User: The target is a STAS/SEC14 domain-containing protein from Thermodesulfobacteriota, possibly just one domain of it.

Target sequence: MDNPRIEWIRKEGRRCLQFIFHGKFTETDARTAVEEWRQIIAAAPEEQIILIWNCLEMNDYDQQARTLWQNACKEMKNRIEVIWVITNSILIRMGASVISVFTSLKIKVVGSEKEIRI

Starting nanobody: QVQLVESGGGLVQPGGSLRLSCAASGSTRLVILMGWYRQAPGKQRELVAHITSFGLINYADSVKGRFTISRDNAKNTVYLQMNSLKPEDTAVYYCNELYAEEEDGVITFDPEYQSWGQGTQVTVSS

How does this design sit on the target?

Expert: Its CDR3 runs along a target strand, with backbone hydrogen bonds from binder I107 to target V109 and from binder F109 to target I107. Binder D110 forms a salt bridge with target K106, while CDR1 and CDR2 cover the target helix bearing M94, V98, V101 and F102. Numbering is sequential along each chain, without an antibody scheme. All structures and outcomes here are model predictions, so experiments might show something different.

User: What does the binder mutation L56→D do?

Expert: Each candidate is compared with the template, the best design so far, which is currently the starting nanobody. There, L56 in CDR2 rests against target M94. The mutation is predicted to be deleterious. Aspartate hardly reaches M94, so it probably gives up useful nonpolar contact.

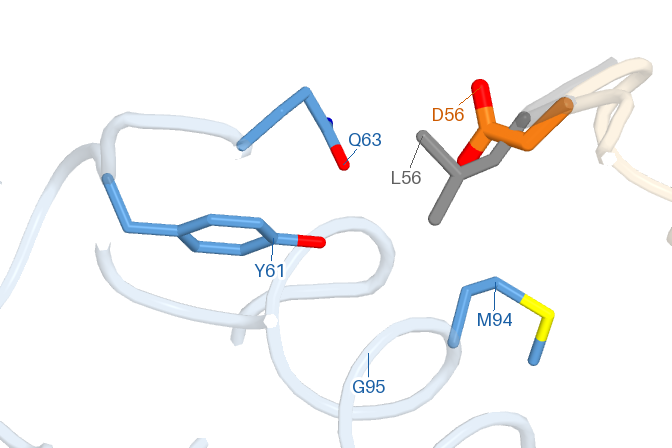
Binder L56→D, with the old side chain gray, the new one orange, and target Y61, Q63, M94 and G95 blue. Here and below, any dashes link polar atoms that lie close in one sampled model; only those that persist from model to model count as bonds in the text.

User: What about I107→L in CDR3?

Expert: Binder I107 lies against target R93 and bonds through its backbone to target V109. The predicted effect is neutral, so the template stays. Leucine keeps both interactions, which may explain the tolerance, and binder L98 picks up target S97.

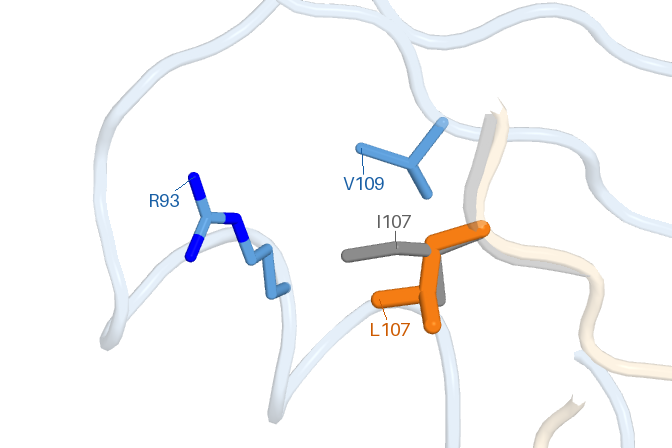
Binder I107→L beside target R93 and V109.

User: And G105→E?

Expert: G105 in CDR3 only grazes target V109, V110 and E115. This candidate matches the template in silico and is not kept. The glutamate sits near the like charge of target E115, and binder framework residue L47 loses target F102, but neither seems to cost much.

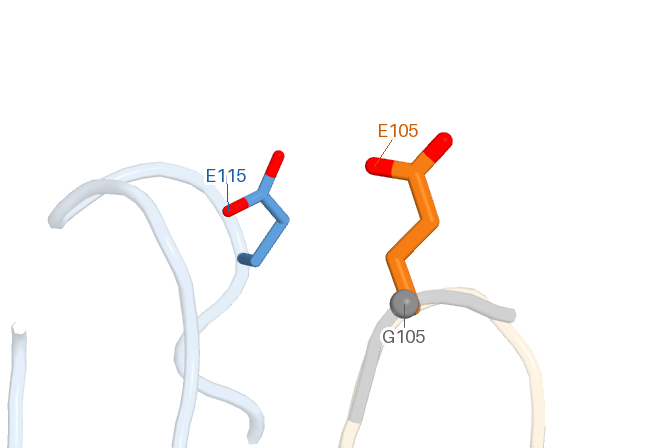
Binder G105→E near target E115.

User: How does L98→R fare?

Expert: Binder L98, in CDR3, contacts target V101. The candidate outperforms the template in silico and replaces it. Arginine still meets V101, plausibly through its nonpolar stem. Binder I32 gains target S97 and binder F109 now packs against target I107, while binder L33, L47 and T52 lose target V98, F102 and M94, respectively. The interface seems to resettle, though these mixed changes do not clearly explain the gain.

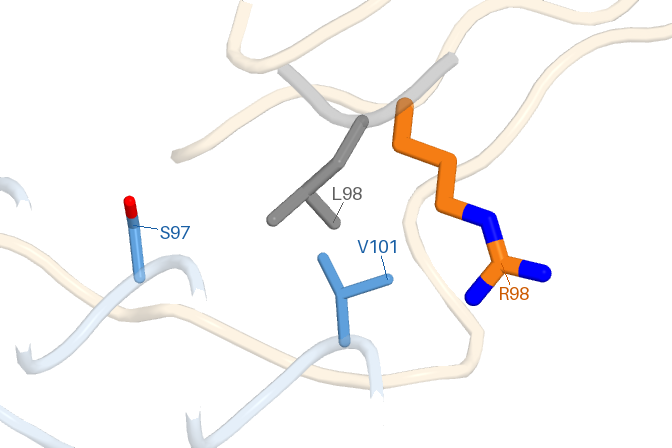
Binder L98→R with target S97 and V101.

User: With R98 in place, what does I107→L do?

Expert: Binder I107 still touches target R93 and bonds to target V109. The mutation is again predicted to be neutral and is left out. The backbone bond survives, although binder residues 107 and 109 both lose R93, suggesting that this packing is dispensable.

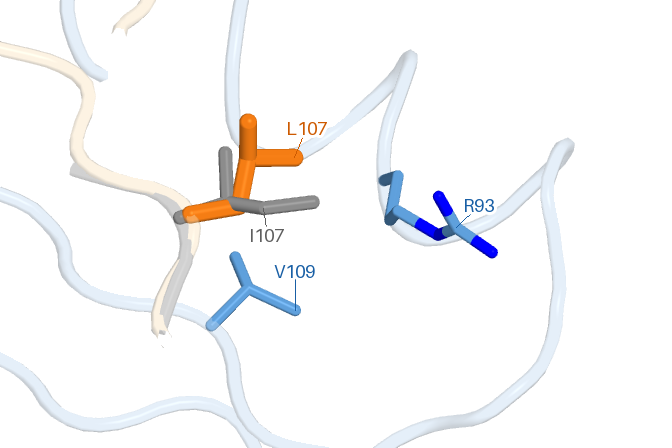
Binder I107→L with target R93 and V109.

User: What happens with N58→R?

Expert: In this template, N58 in CDR2 just brushes target F102. The prediction is neutral, so asparagine stays. Arginine makes fuller contact with F102, but binder I32 loses target S97, and the two changes may offset each other.

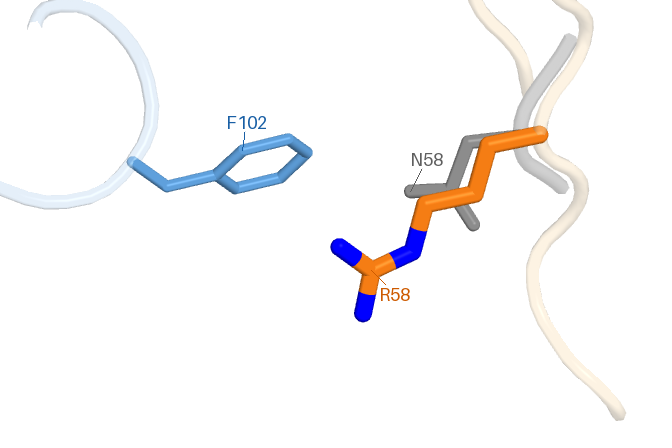
Binder N58→R next to target F102.

User: And F109→L?

Expert: Binder F109 nestles between the target's helix and strand, touching R93, A96, S97, S100, I107 and V109. This candidate underperforms in silico. Leucine keeps the backbone bond but no longer reaches target R93 or V109, and binder T108 loses target K108. The larger aromatic ring probably fills this space better.

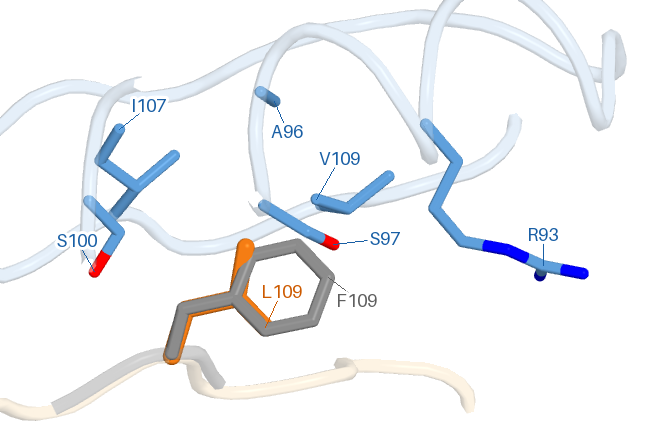
Binder F109→L among target R93, A96, S97, S100, I107 and V109.

User: What comes of V106→P?

Expert: Binder V106, in CDR3, sits against K108 and V110 on the target strand. The change is predicted to be deleterious. Proline keeps V110 but trades K108 for target W84. Its ring may also constrain the backbone unfavorably right beside the strand pairing.

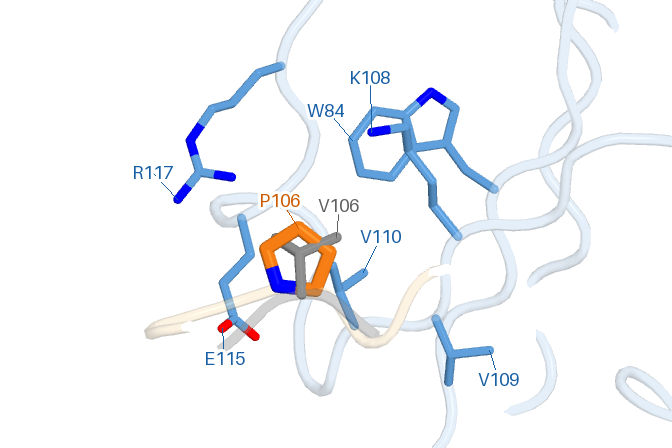
Binder V106→P with nearby target residues including W84, K108 and V110.

User: How about P111→A?

Expert: P111 in CDR3 touches S104 in a target loop. The candidate comes out level with the template in silico, and proline stays. Alanine preserves that contact, so the ring appears unnecessary for it.

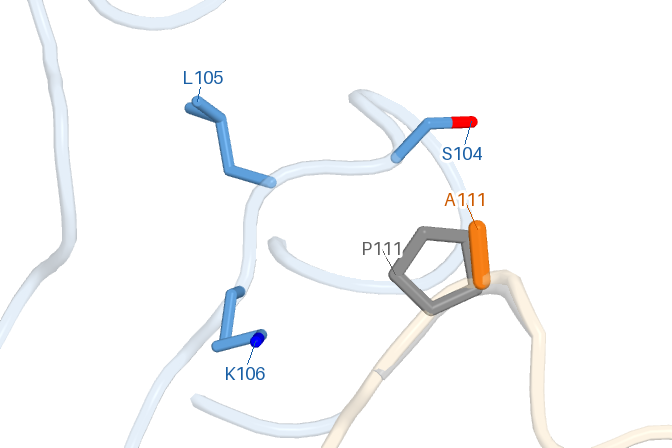
Binder P111→A beside target S104, L105 and K106.

User: What does N58→S do?

Expert: Binder N58 has only a glancing contact with target F102. This mutation is predicted to be neutral and is not adopted. Serine is just as marginal a partner for F102, suggesting that little depends on this side chain.

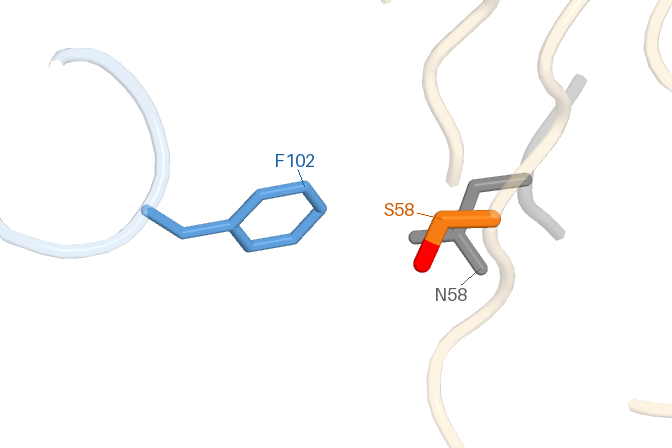
Binder N58→S near target F102.

User: And L33→A?

Expert: L33 in CDR1 leans on target V101. The mutation is predicted to be beneficial, and A33 joins R98 in the template. Alanine keeps the contact, binder I32 and H50 now also reach V101, and binder T52 meets target F102. A smaller side chain probably lets its neighbors settle closer to the helix.

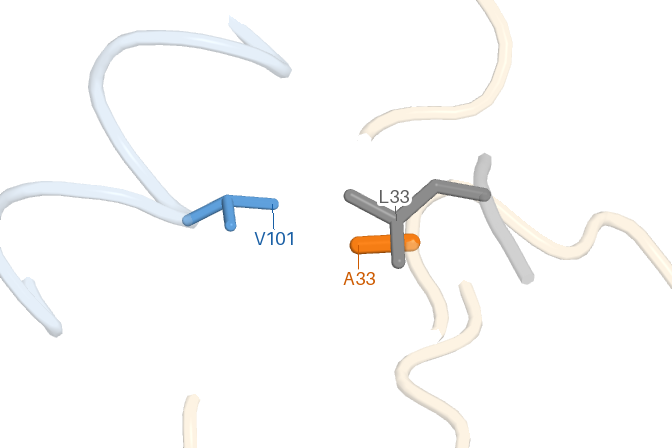
Binder L33→A with target V101.

User: What about L56→P?

Expert: Binder L56 now lies against target V98 and F102. The candidate outperforms the template in silico, so P56 is carried forward too. Proline holds both contacts and adds target R66, while binder T52 gains target V98 and V101. The compact nonpolar ring likely suits this hydrophobic patch and may steady CDR2.

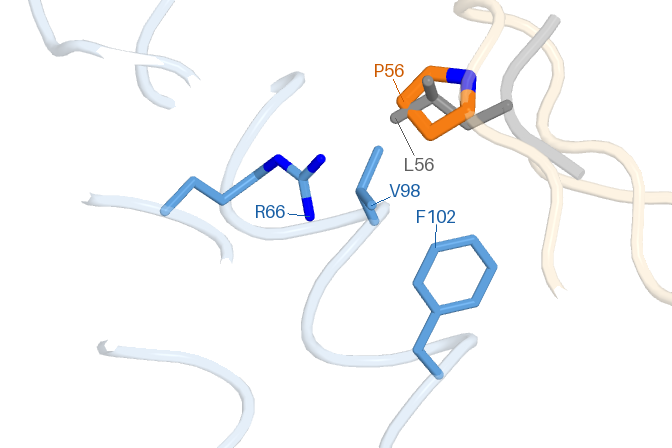
Binder L56→P among target R66, V98 and F102.

User: How does P111→R compare?

Expert: Binder P111 contacts target S104 and K106 in this template. The predicted effect is neutral, leaving the template unchanged. Arginine retains only S104, while binder T108 gains a hydrogen bond to target K108, perhaps compensating.

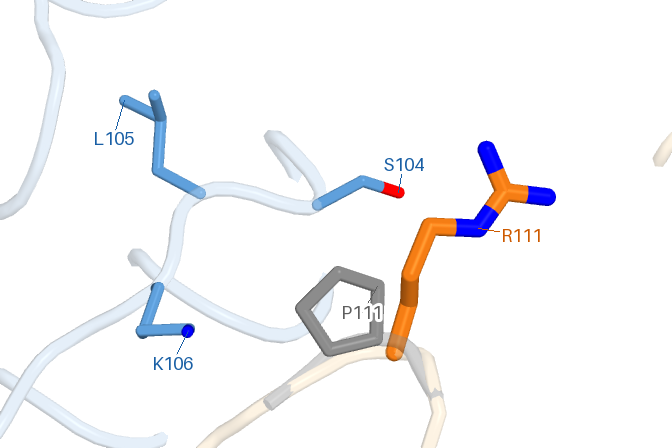
Binder P111→R alongside target S104, L105 and K106.

User: And F54→L?

Expert: F54 in CDR2 rests on target M94. The candidate performs about like the template in silico, so phenylalanine remains. Leucine touches both M94 and target V98, suggesting that an aliphatic side chain can serve here as well as an aromatic one.

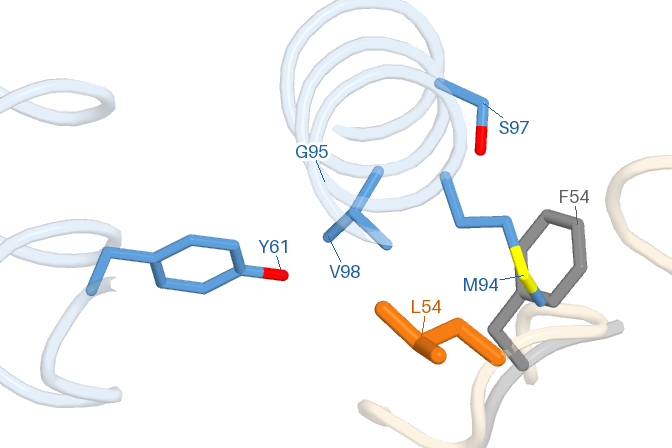
Binder F54→L with nearby target residues including M94 and V98.

User: What happens with P56→D?

Expert: Binder P56 touches target R66, V98 and F102. The mutation is predicted to be deleterious, even though aspartate forms a salt bridge with R66 and keeps the other two contacts. The cost of placing a charge against a hydrophobic surface probably outweighs the ion pair, which also fits the earlier result for L56→D.

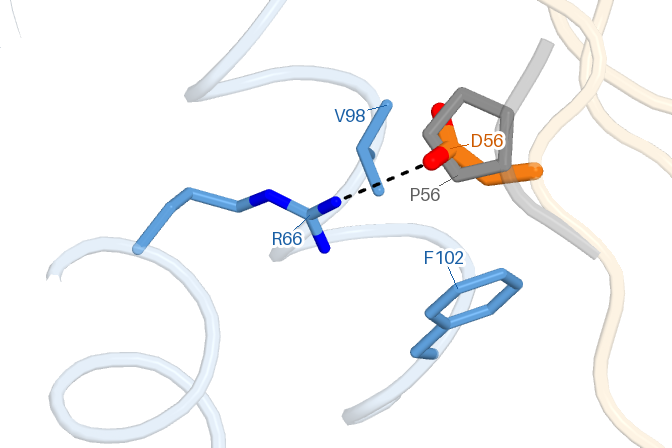
Binder P56→D beside target R66, V98 and F102.

User: Which design is best overall?

Expert: The one combining L33→A, L56→P and L98→R. It outperforms the starting nanobody in silico by a large margin, and its interface is predicted with confidence.

Final sequence: QVQLVESGGGLVQPGGSLRLSCAASGSTRLVIAMGWYRQAPGKQRELVAHITSFGPINYADSVKGRFTISRDNAKNTVYLQMNSLKPEDTAVYYCNERYAEEEDGVITFDPEYQSWGQGTQVTVSS

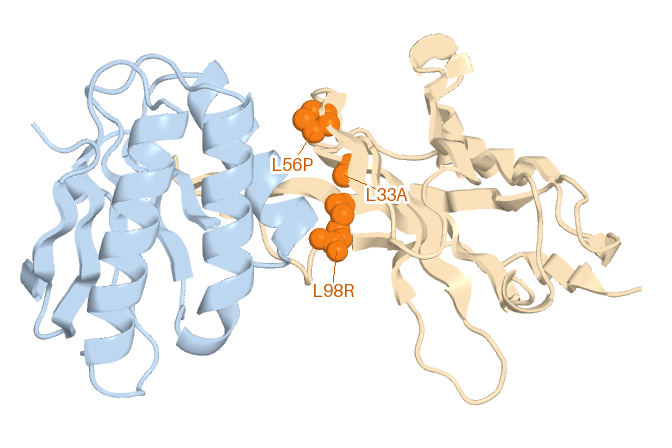
The whole final complex, with the target pale blue, the binder pale orange and the side chains that differ from the start as orange spheres.

User: So what does this target want from a binder?

Expert: The predictions favor a CDR3 that pairs with the target strand through the backbone of binder residues 107 and 109. Position 107 takes isoleucine or leucine, whereas 109 prefers the large aromatic ring of phenylalanine and 106 prefers valine to proline. The salt bridge from binder D110 to target K106 is present in both the starting and final designs, though no mutation tests it.

Over the target helix, they favor compact nonpolar side chains, alanine at binder 33 and proline at 56, with binder I32, H50 and T52 helping to cover target V98, V101 and F102. Either hydrophobic residue tried at binder 54 serves against target M94. Arginine is preferred to leucine at binder 98 for unclear reasons, and binder 58, 105 and 111 tolerate the substitutions tried.

The binder changes to avoid, by these predictions, are shrinking F109 to leucine, putting proline at 106, and placing aspartate at 56, even when it can form a salt bridge.